Our target is bile acid 7-alpha dehydratase from Actinomycetes.

Target sequence: MDLAAIEDVRRLKYRYFRTLDLKLWDEFADTLAEDAVGRYGTHALGEPLVFEGRAAITEFMRANLGPAIVTVHIAHHPEITVDGDTATGSWAFEDTVIATEFGALIRGAGYYSDRYRRDADGNWRIVETGYRRIYESSQSLADTPSFALLSNMWATPTGQ

Starting binder: MRLRITYKGRRYLIVVDTDDDGTVPEVFPLDENGDEDNITPVDDDDKDELEEVLRRFLSLFQI

This is the structural model for those sequences.
């Protein structure tokens, strides 16, 4: 059991979610191998969206996560298997998406299934990532007026 | 699937039927009470904008 590699993979996944949520796109892209494949889906839309390449995944996230879209992703209790310079990981996750542009609160939870590779520079990167949701939900804020978004770090200080 | 959003001050119901081949989501305007708005139609320019809005909203389930 390679505990150092397991810890490196753990930190890699944490960095993926932190940089996604904080909209740090150069750092987000660096968590992905250049040839990474991402599978992002919802049961309601049938087949998941499949993106081939670091650039395509990063652009998809950047284009859809403007300042009016607040996300927080939490990953936990991973099961990681390391075999030399490759690894796999299973992660429980939960997410919250507050989409004020659309007057919606989206919540879900499920499991990621990832593959990782230690690249020639010695860094671990995600080569495949994707999830299946156990549940997903959408709540209309117009129908739940007691919900009040009290702060959004992306809001302008004088913008209402 | 039936989803409710608000976009630029107007409420909409989005209906997605995943059982059909090539189904396009349908959009129905709603009034302040959340009932179908049969008075103020969605004009053609707004329909084009709403197609992109729907794509962007549905992408939030795919992050």
């Amino acid at each position: 059991m390679d505990l150092a590699a397991i810890e490196d993979v753990r930190r890699l996944k944490y960095r993926y979610f932190r940089t996604l949520d904080l909209k740090l796109w150069d750092e987000f892209a660096d968590t992905l191998a250049e040839d990474a494949v991402g599978r992002y889906g919802t049961h309601a839309l049938g087949e998941p969206l499949v993106f081939e390449g670091r650039a395509a995944i990063t652009e998809f996230m950047r284009a859809n996560l403007g300042p009016a879209i607040v996300t927080v992703h939490i990953a936990h209790h991973p099961e990681i298997t390391v075999d030399g310079d490759t690894a796999t990981g299973s992660w429980a996750f939960e997410d919250t998406v507050i989409a004020t542009e659309f007057g919606a609160l989206i919540r879900g939870a499920g499991y990621y299934s990832d593959r990782y590779r230690r690249d020639a520079d010695g860094n671990w990167r995600i080569v495949e990532t994707g999830y299946r949701r156990i549940y997903e939900s959408s709540q209309s804020l117009a129908d739940t007026p007691s919900f009040a978004l009290l702060s959004n770090m992306w809001a302008t200080p004088t913008g209402q | 699937m039936r989803l409710r959003i608000t976009y630029k001050g107007r409420r909409y119901l989005i209906v997605v039927d995943t059982d059909d081949d090539g189904t396009v989501p349908e959009v129905f305007p709603l009034d302040e009470n959340g009932d179908e708005d049969n008075i103020t139609p969605v004009d053609d320019d707004d329909k084009d904008e709403l197609e992109e809005v729907l794509r962007r909203f549905l992408s939030l389930f795919q992050i």

Every structure and effect on binding here is a computed prediction, presumably a reasonable guess, but never a measurement.

## Trial 1

We begin with R56E+F57Y+Q62F. In the binder's helix, Arg56 pairs with target Glu101, and Phe57 rests on target Phe102, Ala104 and Ile106. In the tail, Gln62 lies against target Tyr40, Gly41, Leu45 and Leu49.

The combination is predicted to be unfavorable for binding. Both new rings keep the old contacts and add hydrogen bonds, but the salt bridge disappears. Placing an acid near target Glu101 may outweigh those gains.

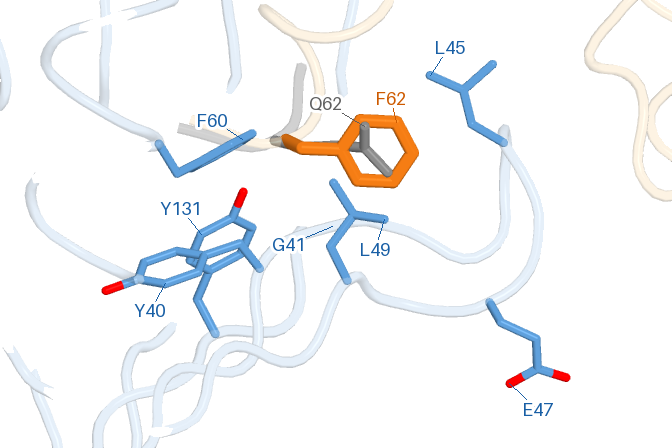
Q62F beside target Tyr40, Leu45 and Leu49, with the old side chain gray, the new one orange and target residues blue. Throughout, dashed lines are the polar contacts of just the one model drawn; the text goes by what most predictions agree on, which may be fewer bonds.

## Trial 2

Next comes L3E+R4G+F57L. On the binder's first strand, Leu3 grazes target Ser138, and Arg4 grazes target Ser140 and Asp143. Binder Phe57 covers the hydrophobic patch around target Phe102.

This set is predicted to fall far short of the current lead, still our starting design. No reliable pose emerges, so contacts cannot explain it. Glycine may weaken the strand, and leucine may cover the patch poorly.

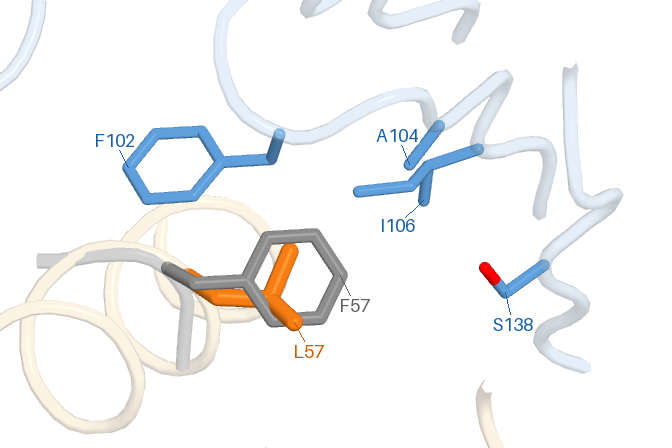
F57L with target Phe102, Ala104 and Ile106.

## Trial 3

Now take T6V+F61L. Binder Thr6 hydrogen-bonds to target Phe102, backbone to backbone. Binder Phe61 touches target Thr42, Ile106 and Ser138, and its backbone bonds to target Tyr131.

The predicted effect on affinity is detrimental. Valine preserves its backbone bond, but leucine loses target Ser138 and Tyr131, suggesting that the larger ring fits better.

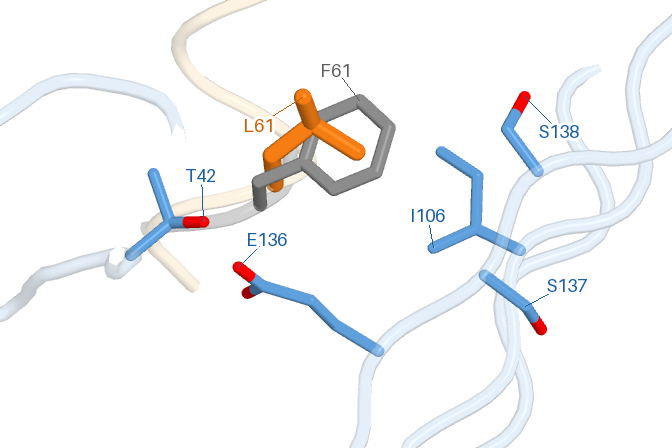
F61L with target Thr42, Ile106 and Ser138.

## Trial 4

I5V+Y7L changes the binder's first strand, where Ile5 and Tyr7 both touch target Phe102, and Tyr7 also meets target Glu101.

The pair is expected to be unfavorable for binding. Neither replacement holds a contact, and binder Thr6 between them loses its backbone bond. These side chains probably help hold the strand against the target.

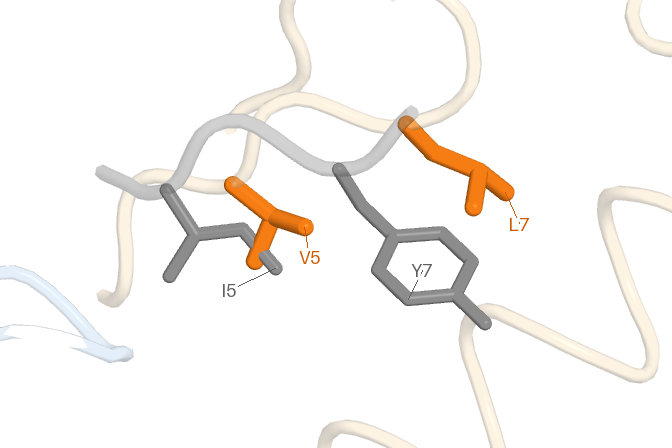
Y7L and I5V, with the old binder laid onto the new pose and no target residue near enough to draw.

## Trial 5

In Y7V+F61V, we replace binder Tyr7, beside target Glu101 and Phe102, and binder Phe61, beside target Thr42, Ile106 and Ser138.

The model puts this pair far below the current lead. Binder Val7 finds no steady partner, and the strand again loses its backbone bond. Binder Val61 packs only against target Ile106, though its backbone bonds to target Arg133. Valine seems too short for either job.

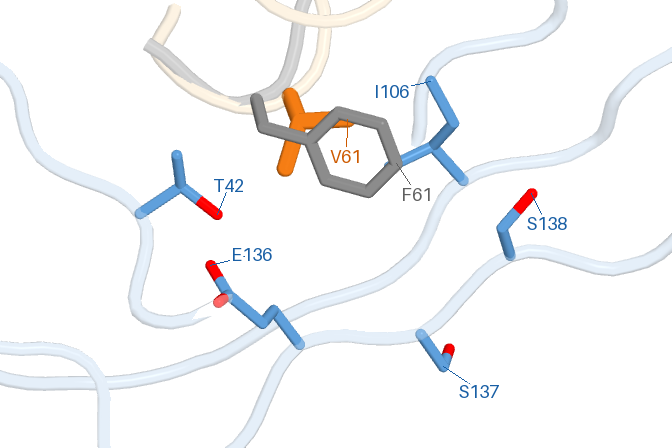
F61V with target Thr42, Ile106 and Ser138.

## Trial 6

Consider R11F+R56H+F57M. Binder Arg11, on the second strand, pairs with target Asp143, and binder Arg56 with target Glu101. Binder Phe57 covers the hydrophobic patch.

The expected effect on affinity is strongly detrimental. Histidine gains a hydrogen bond to the backbone of target Asn64, but both salt bridges vanish and methionine misses target Ile106. These losses plausibly add up.

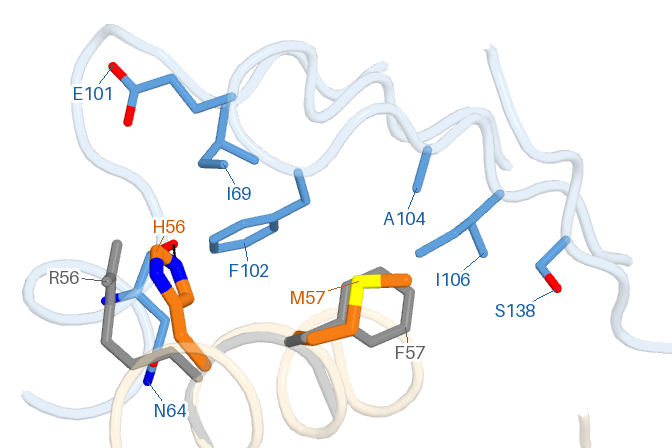
R56H and F57M with target Asn64, Glu101, Phe102 and Ile106.

## Trial 7

Here we try R4K+T40S+S59A. Binder Arg4 only brushes target Ser140 and Asp143, Thr40 sits in a binder loop without steady target contact, and the helix's Ser59 touches target Phe60.

The set is predicted to be favorable for binding and becomes the current lead. Lysine lies against target Ser140 and forms a salt bridge with Asp143. Alanine, a good helix former, touches target Asn64 as well as Phe60, while binder Ser40 stays uninvolved. Either gain could matter; we cannot separate them.

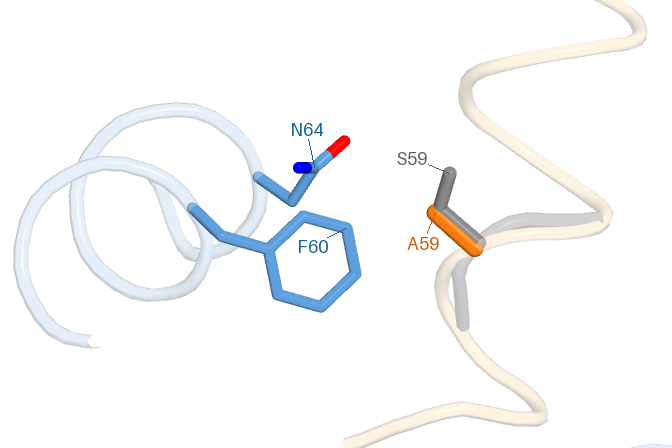
S59A with target Phe60 and Asn64.

## Trial 8

On that background comes R11Y+T18E. Binder Arg11 engages target Ser140, Ala142 and Asp143, while binder Thr18 touches target Ala44 and Leu45.

The pair is predicted to roughly match the current lead, which we keep. Tyrosine just grazes target Ala142, and glutamate has no steady contact. Binder Leu3 now reaches target Ser138, Gln139 and Ser140, perhaps compensating. The salt bridge from binder Arg11 appears dispensable here.

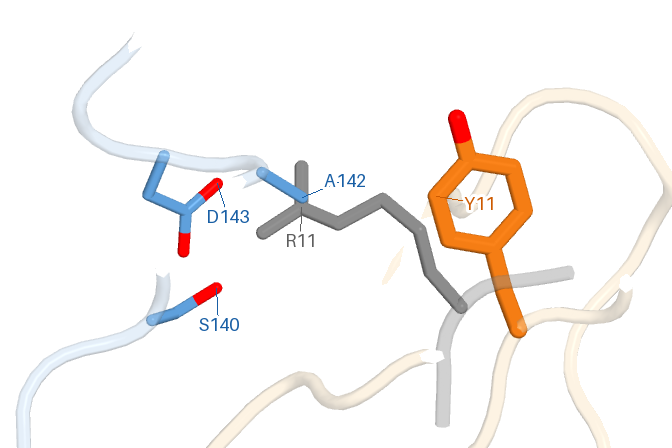
R11Y with target Ser140, Ala142 and Asp143.

## Trial 9

We turn to R56V+F57Y+I63V. Binder Arg56 pairs with target Glu101, and binder Phe57 covers the patch. The binder's last residue, Ile63, touches target Met61, Leu65 and His73, with a backbone bond to Tyr131.

The computed effect on affinity is strongly detrimental. Tyrosine keeps its packing, but the salt bridge goes, and binder Val63 shifts its backbone bond to target His73. Losing the charge pair and shortening the tail's side chain may both contribute.

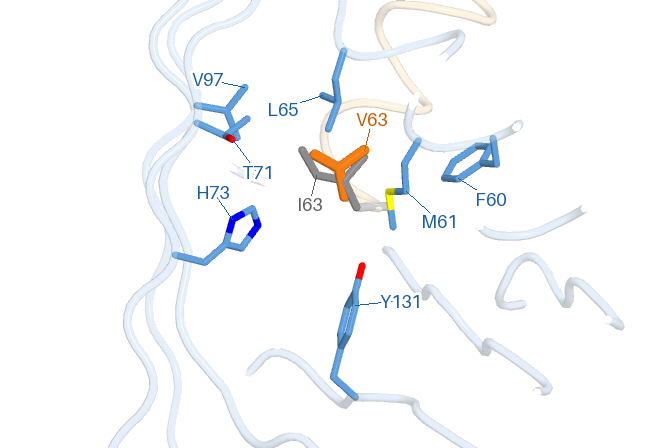
I63V with target Met61, Leu65, His73 and Tyr131.

## Trial 10

V53W+F57M alters neighboring turns of the binder's helix, where Val53 and Phe57 both touch target Phe102.

These edits are predicted to be very unfavorable for binding. The model finds no dependable pose, so any reason is tentative: tryptophan may crowd the site, while methionine lacks a flat packing face.

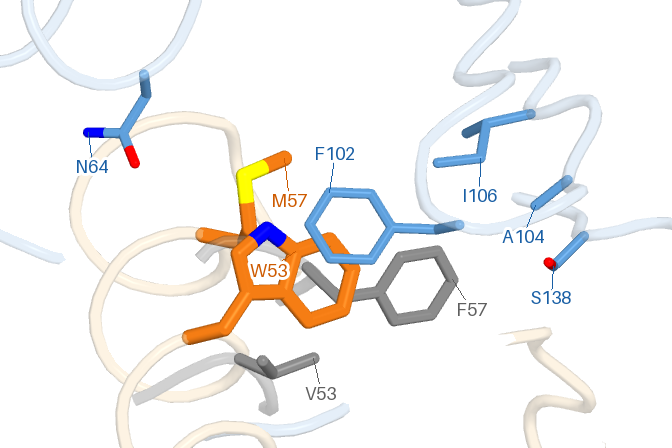
F57M and V53W, laid onto the earlier design's pose, with target Phe102, Ala104 and Ile106.

## Trial 11

With L3D+V53T+F57Y we revisit binder Val53 and Phe57, both against target Phe102, along with binder Leu3, which skims target Ser138.

The set is expected to perform about as well as the current lead, which stays. Threonine and tyrosine preserve the packing, probably because they preserve shape. Aspartate hydrogen-bonds to target Ser138, while binder Lys4 loses its salt bridge. So tyrosine at 57 can be tolerated, which points toward the accompanying edits in trials 1 and 9.

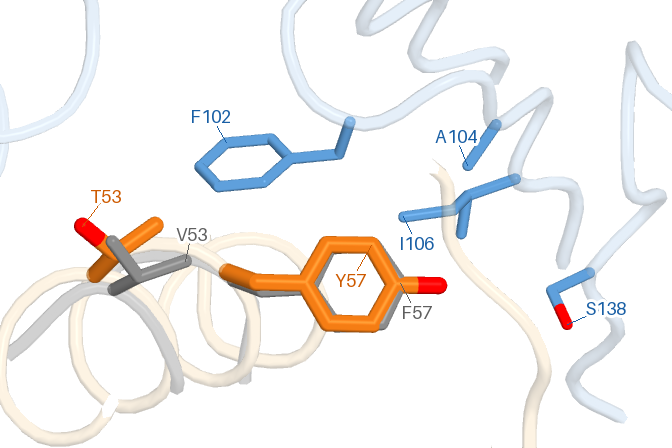
F57Y and V53T with target Phe102, Ala104 and Ile106.

## Trial 12

Next is K4E+I5V. Binder Lys4 pairs with target Asp143, and binder Ile5 touches target Phe102.

The predicted effect on affinity is strongly detrimental. Both positions lose contact, and binder Thr6 loses its backbone bond. Repulsion from target Asp143, combined with a shorter hydrophobic side chain, probably loosens the strand.

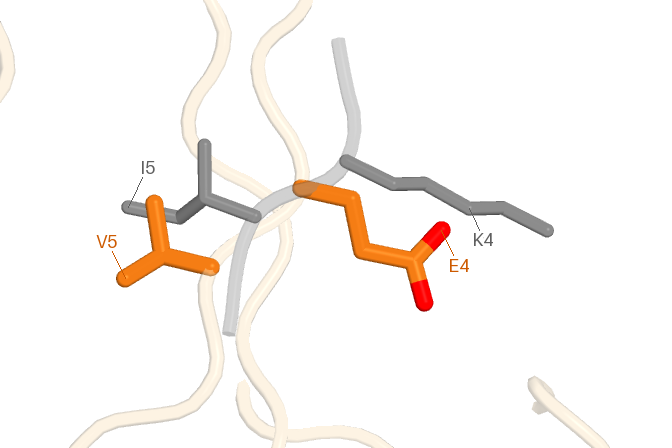
K4E and I5V, with the old binder laid onto the new pose and no target residue near enough to draw.

## Trial 13

Now consider R11M+F61L+I63L. Binder Arg11 pairs with target Asp143, binder Phe61 spans target Thr42, Ile106 and Ser138, and binder Ile63 touches target Met61, Leu65 and His73.

The combination is computed to be unfavorable for binding. The salt bridge goes, binder Leu61 again misses target Ser138, and binder Leu63 packs only against target Leu65. Since trial 8 tolerates losing that bridge, the leucines are the likelier cause.

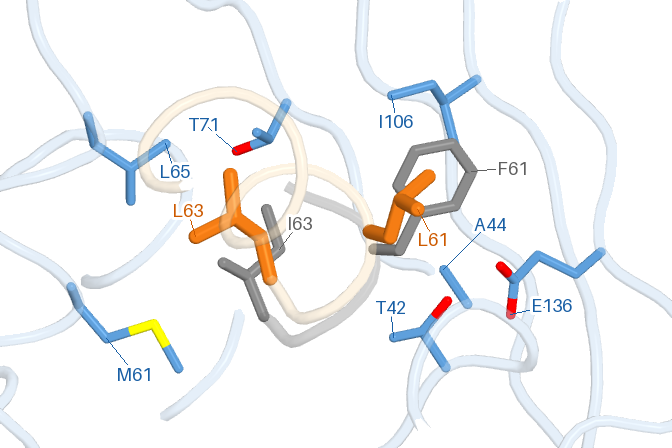
I63L and F61L with target Thr42, Met61, Leu65 and Ile106.

## Trial 14

In T18I+L60Y, we change binder Thr18, beside target Ala44 and Leu45, and binder Leu60, nestled among target Ile69, Val97, Phe102 and Ile106.

The pair is predicted to trail the current lead by a wide margin. The binder shifts, isoleucine meets target Ala63, and tyrosine has no steady contact. A bulky ring probably cannot take leucine's place.

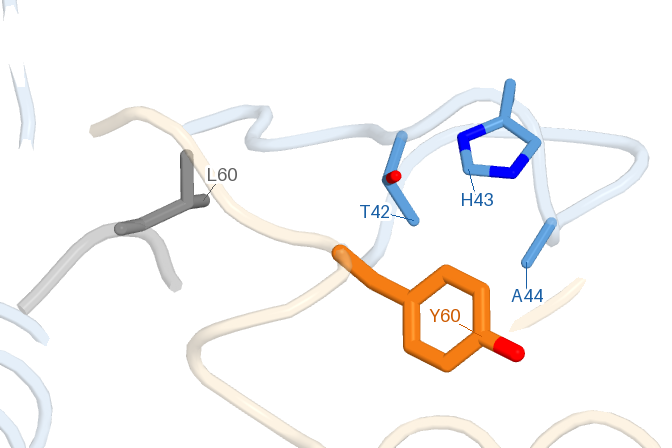
L60Y, with the old binder laid onto the new pose, near target Thr42, His43 and Ala44.

## Trial 15

T23V+P29L edits the binder's third strand, where neither Thr23 nor Pro29 has steady target contact.

The expected effect on affinity is beneficial, and this becomes the current lead. Valine now touches target Leu45, a sensible hydrophobic pairing, although binder Thr18 loses target Ala44. Leucine makes no steady contact, but replacing proline might help the strand itself. Neither edit is tested alone.

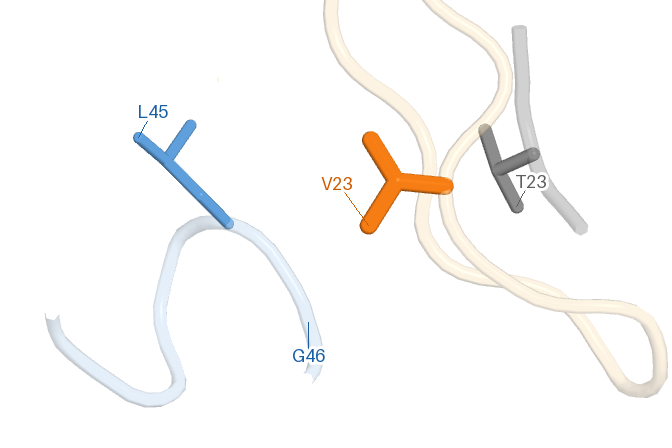
T23V with target Leu45 and Gly46.

## Trial 16

Take Y7D+I63W. Binder Tyr7 lies against target Glu101 and Phe102, and binder Ile63 against target Met61 and Leu65.

This pair is predicted to be very unfavorable for binding. Tryptophan additionally reaches target Thr71, His73 and Val97, but binder Leu60 loses that same valine, and aspartate makes no steady contact. Crowding, or swapping a ring for an acid near target Glu101, may explain the drop.

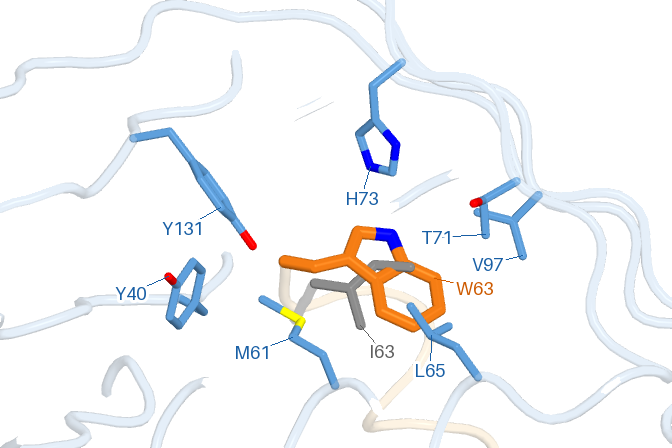
I63W with target Met61, Leu65, Thr71, His73 and Val97.

## Trial 17

Here we have I5V+F57S+L60W. Binder Ile5, Phe57 and Leu60 all touch target Phe102, and the latter two also meet target Ile106.

The model places this set far behind the current lead. The pose shifts: valine keeps its contact, serine has none, and tryptophan abandons target Ile69 and Val97 for the patch that binder Phe57 covered. That exchange seems to leave leucine's site unfilled.

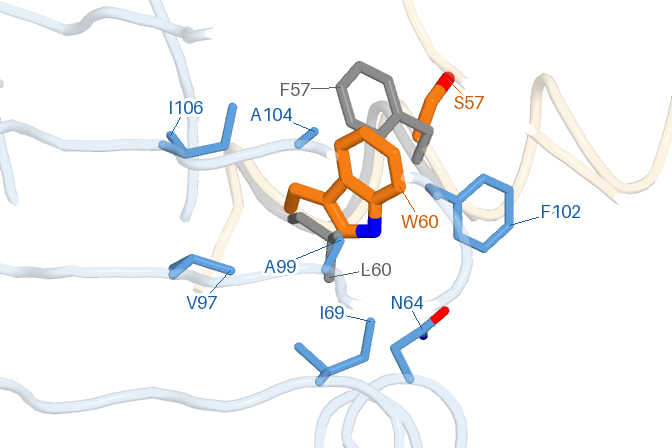
L60W and F57S with target Ile69, Val97, Phe102 and Ile106.

## What this target wants

The best design comes from trial 15 and carries R4K+T23V+P29L+T40S+S59A. It is predicted to bind far better than the start, with a confidently modelled interface.

Final binder: MRLKITYKGRRYLIVVDTDDDGVVPEVFLLDENGDEDNISPVDDDDKDELEEVLRRFLALFQI

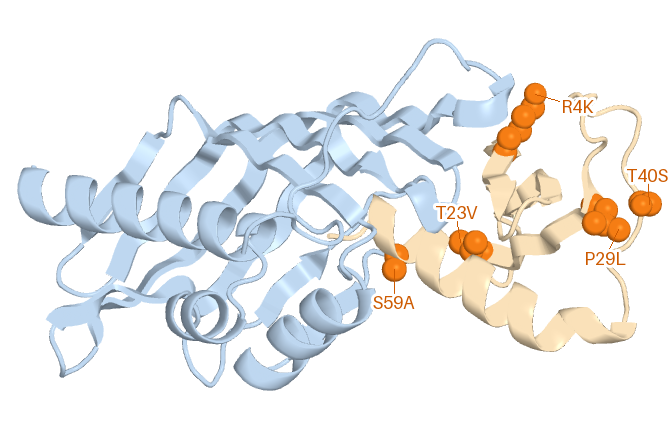
The final complex, with the target pale blue, the binder pale orange and the changed side chains as orange spheres.

Because edits always came in groups, individual preferences are inferences. The predictions favor a close hydrophobic fit around target Phe102 and Ile106. On the binder's helix, that means a compact branched residue at 53, an aromatic at 57, leucine at 60 and phenylalanine at 61. On its first strand, Ile5 and Tyr7 appear to support the backbone bond from Thr6. In its tail, Ile63 suits target Met61 and Leu65.

Around that core, the predictions favor binder Arg56 opposite target Glu101, and Lys4 opposite target Asp143, with binder Arg11 more negotiable. Small nonpolar residues, binder Val23 and Ala59, suit target Leu45 and Phe60 respectively.

They argue against acids at binder positions 4, 7 and 56, smaller side chains at 5, 7, 57 and 61, and bulky rings at 53 and 60.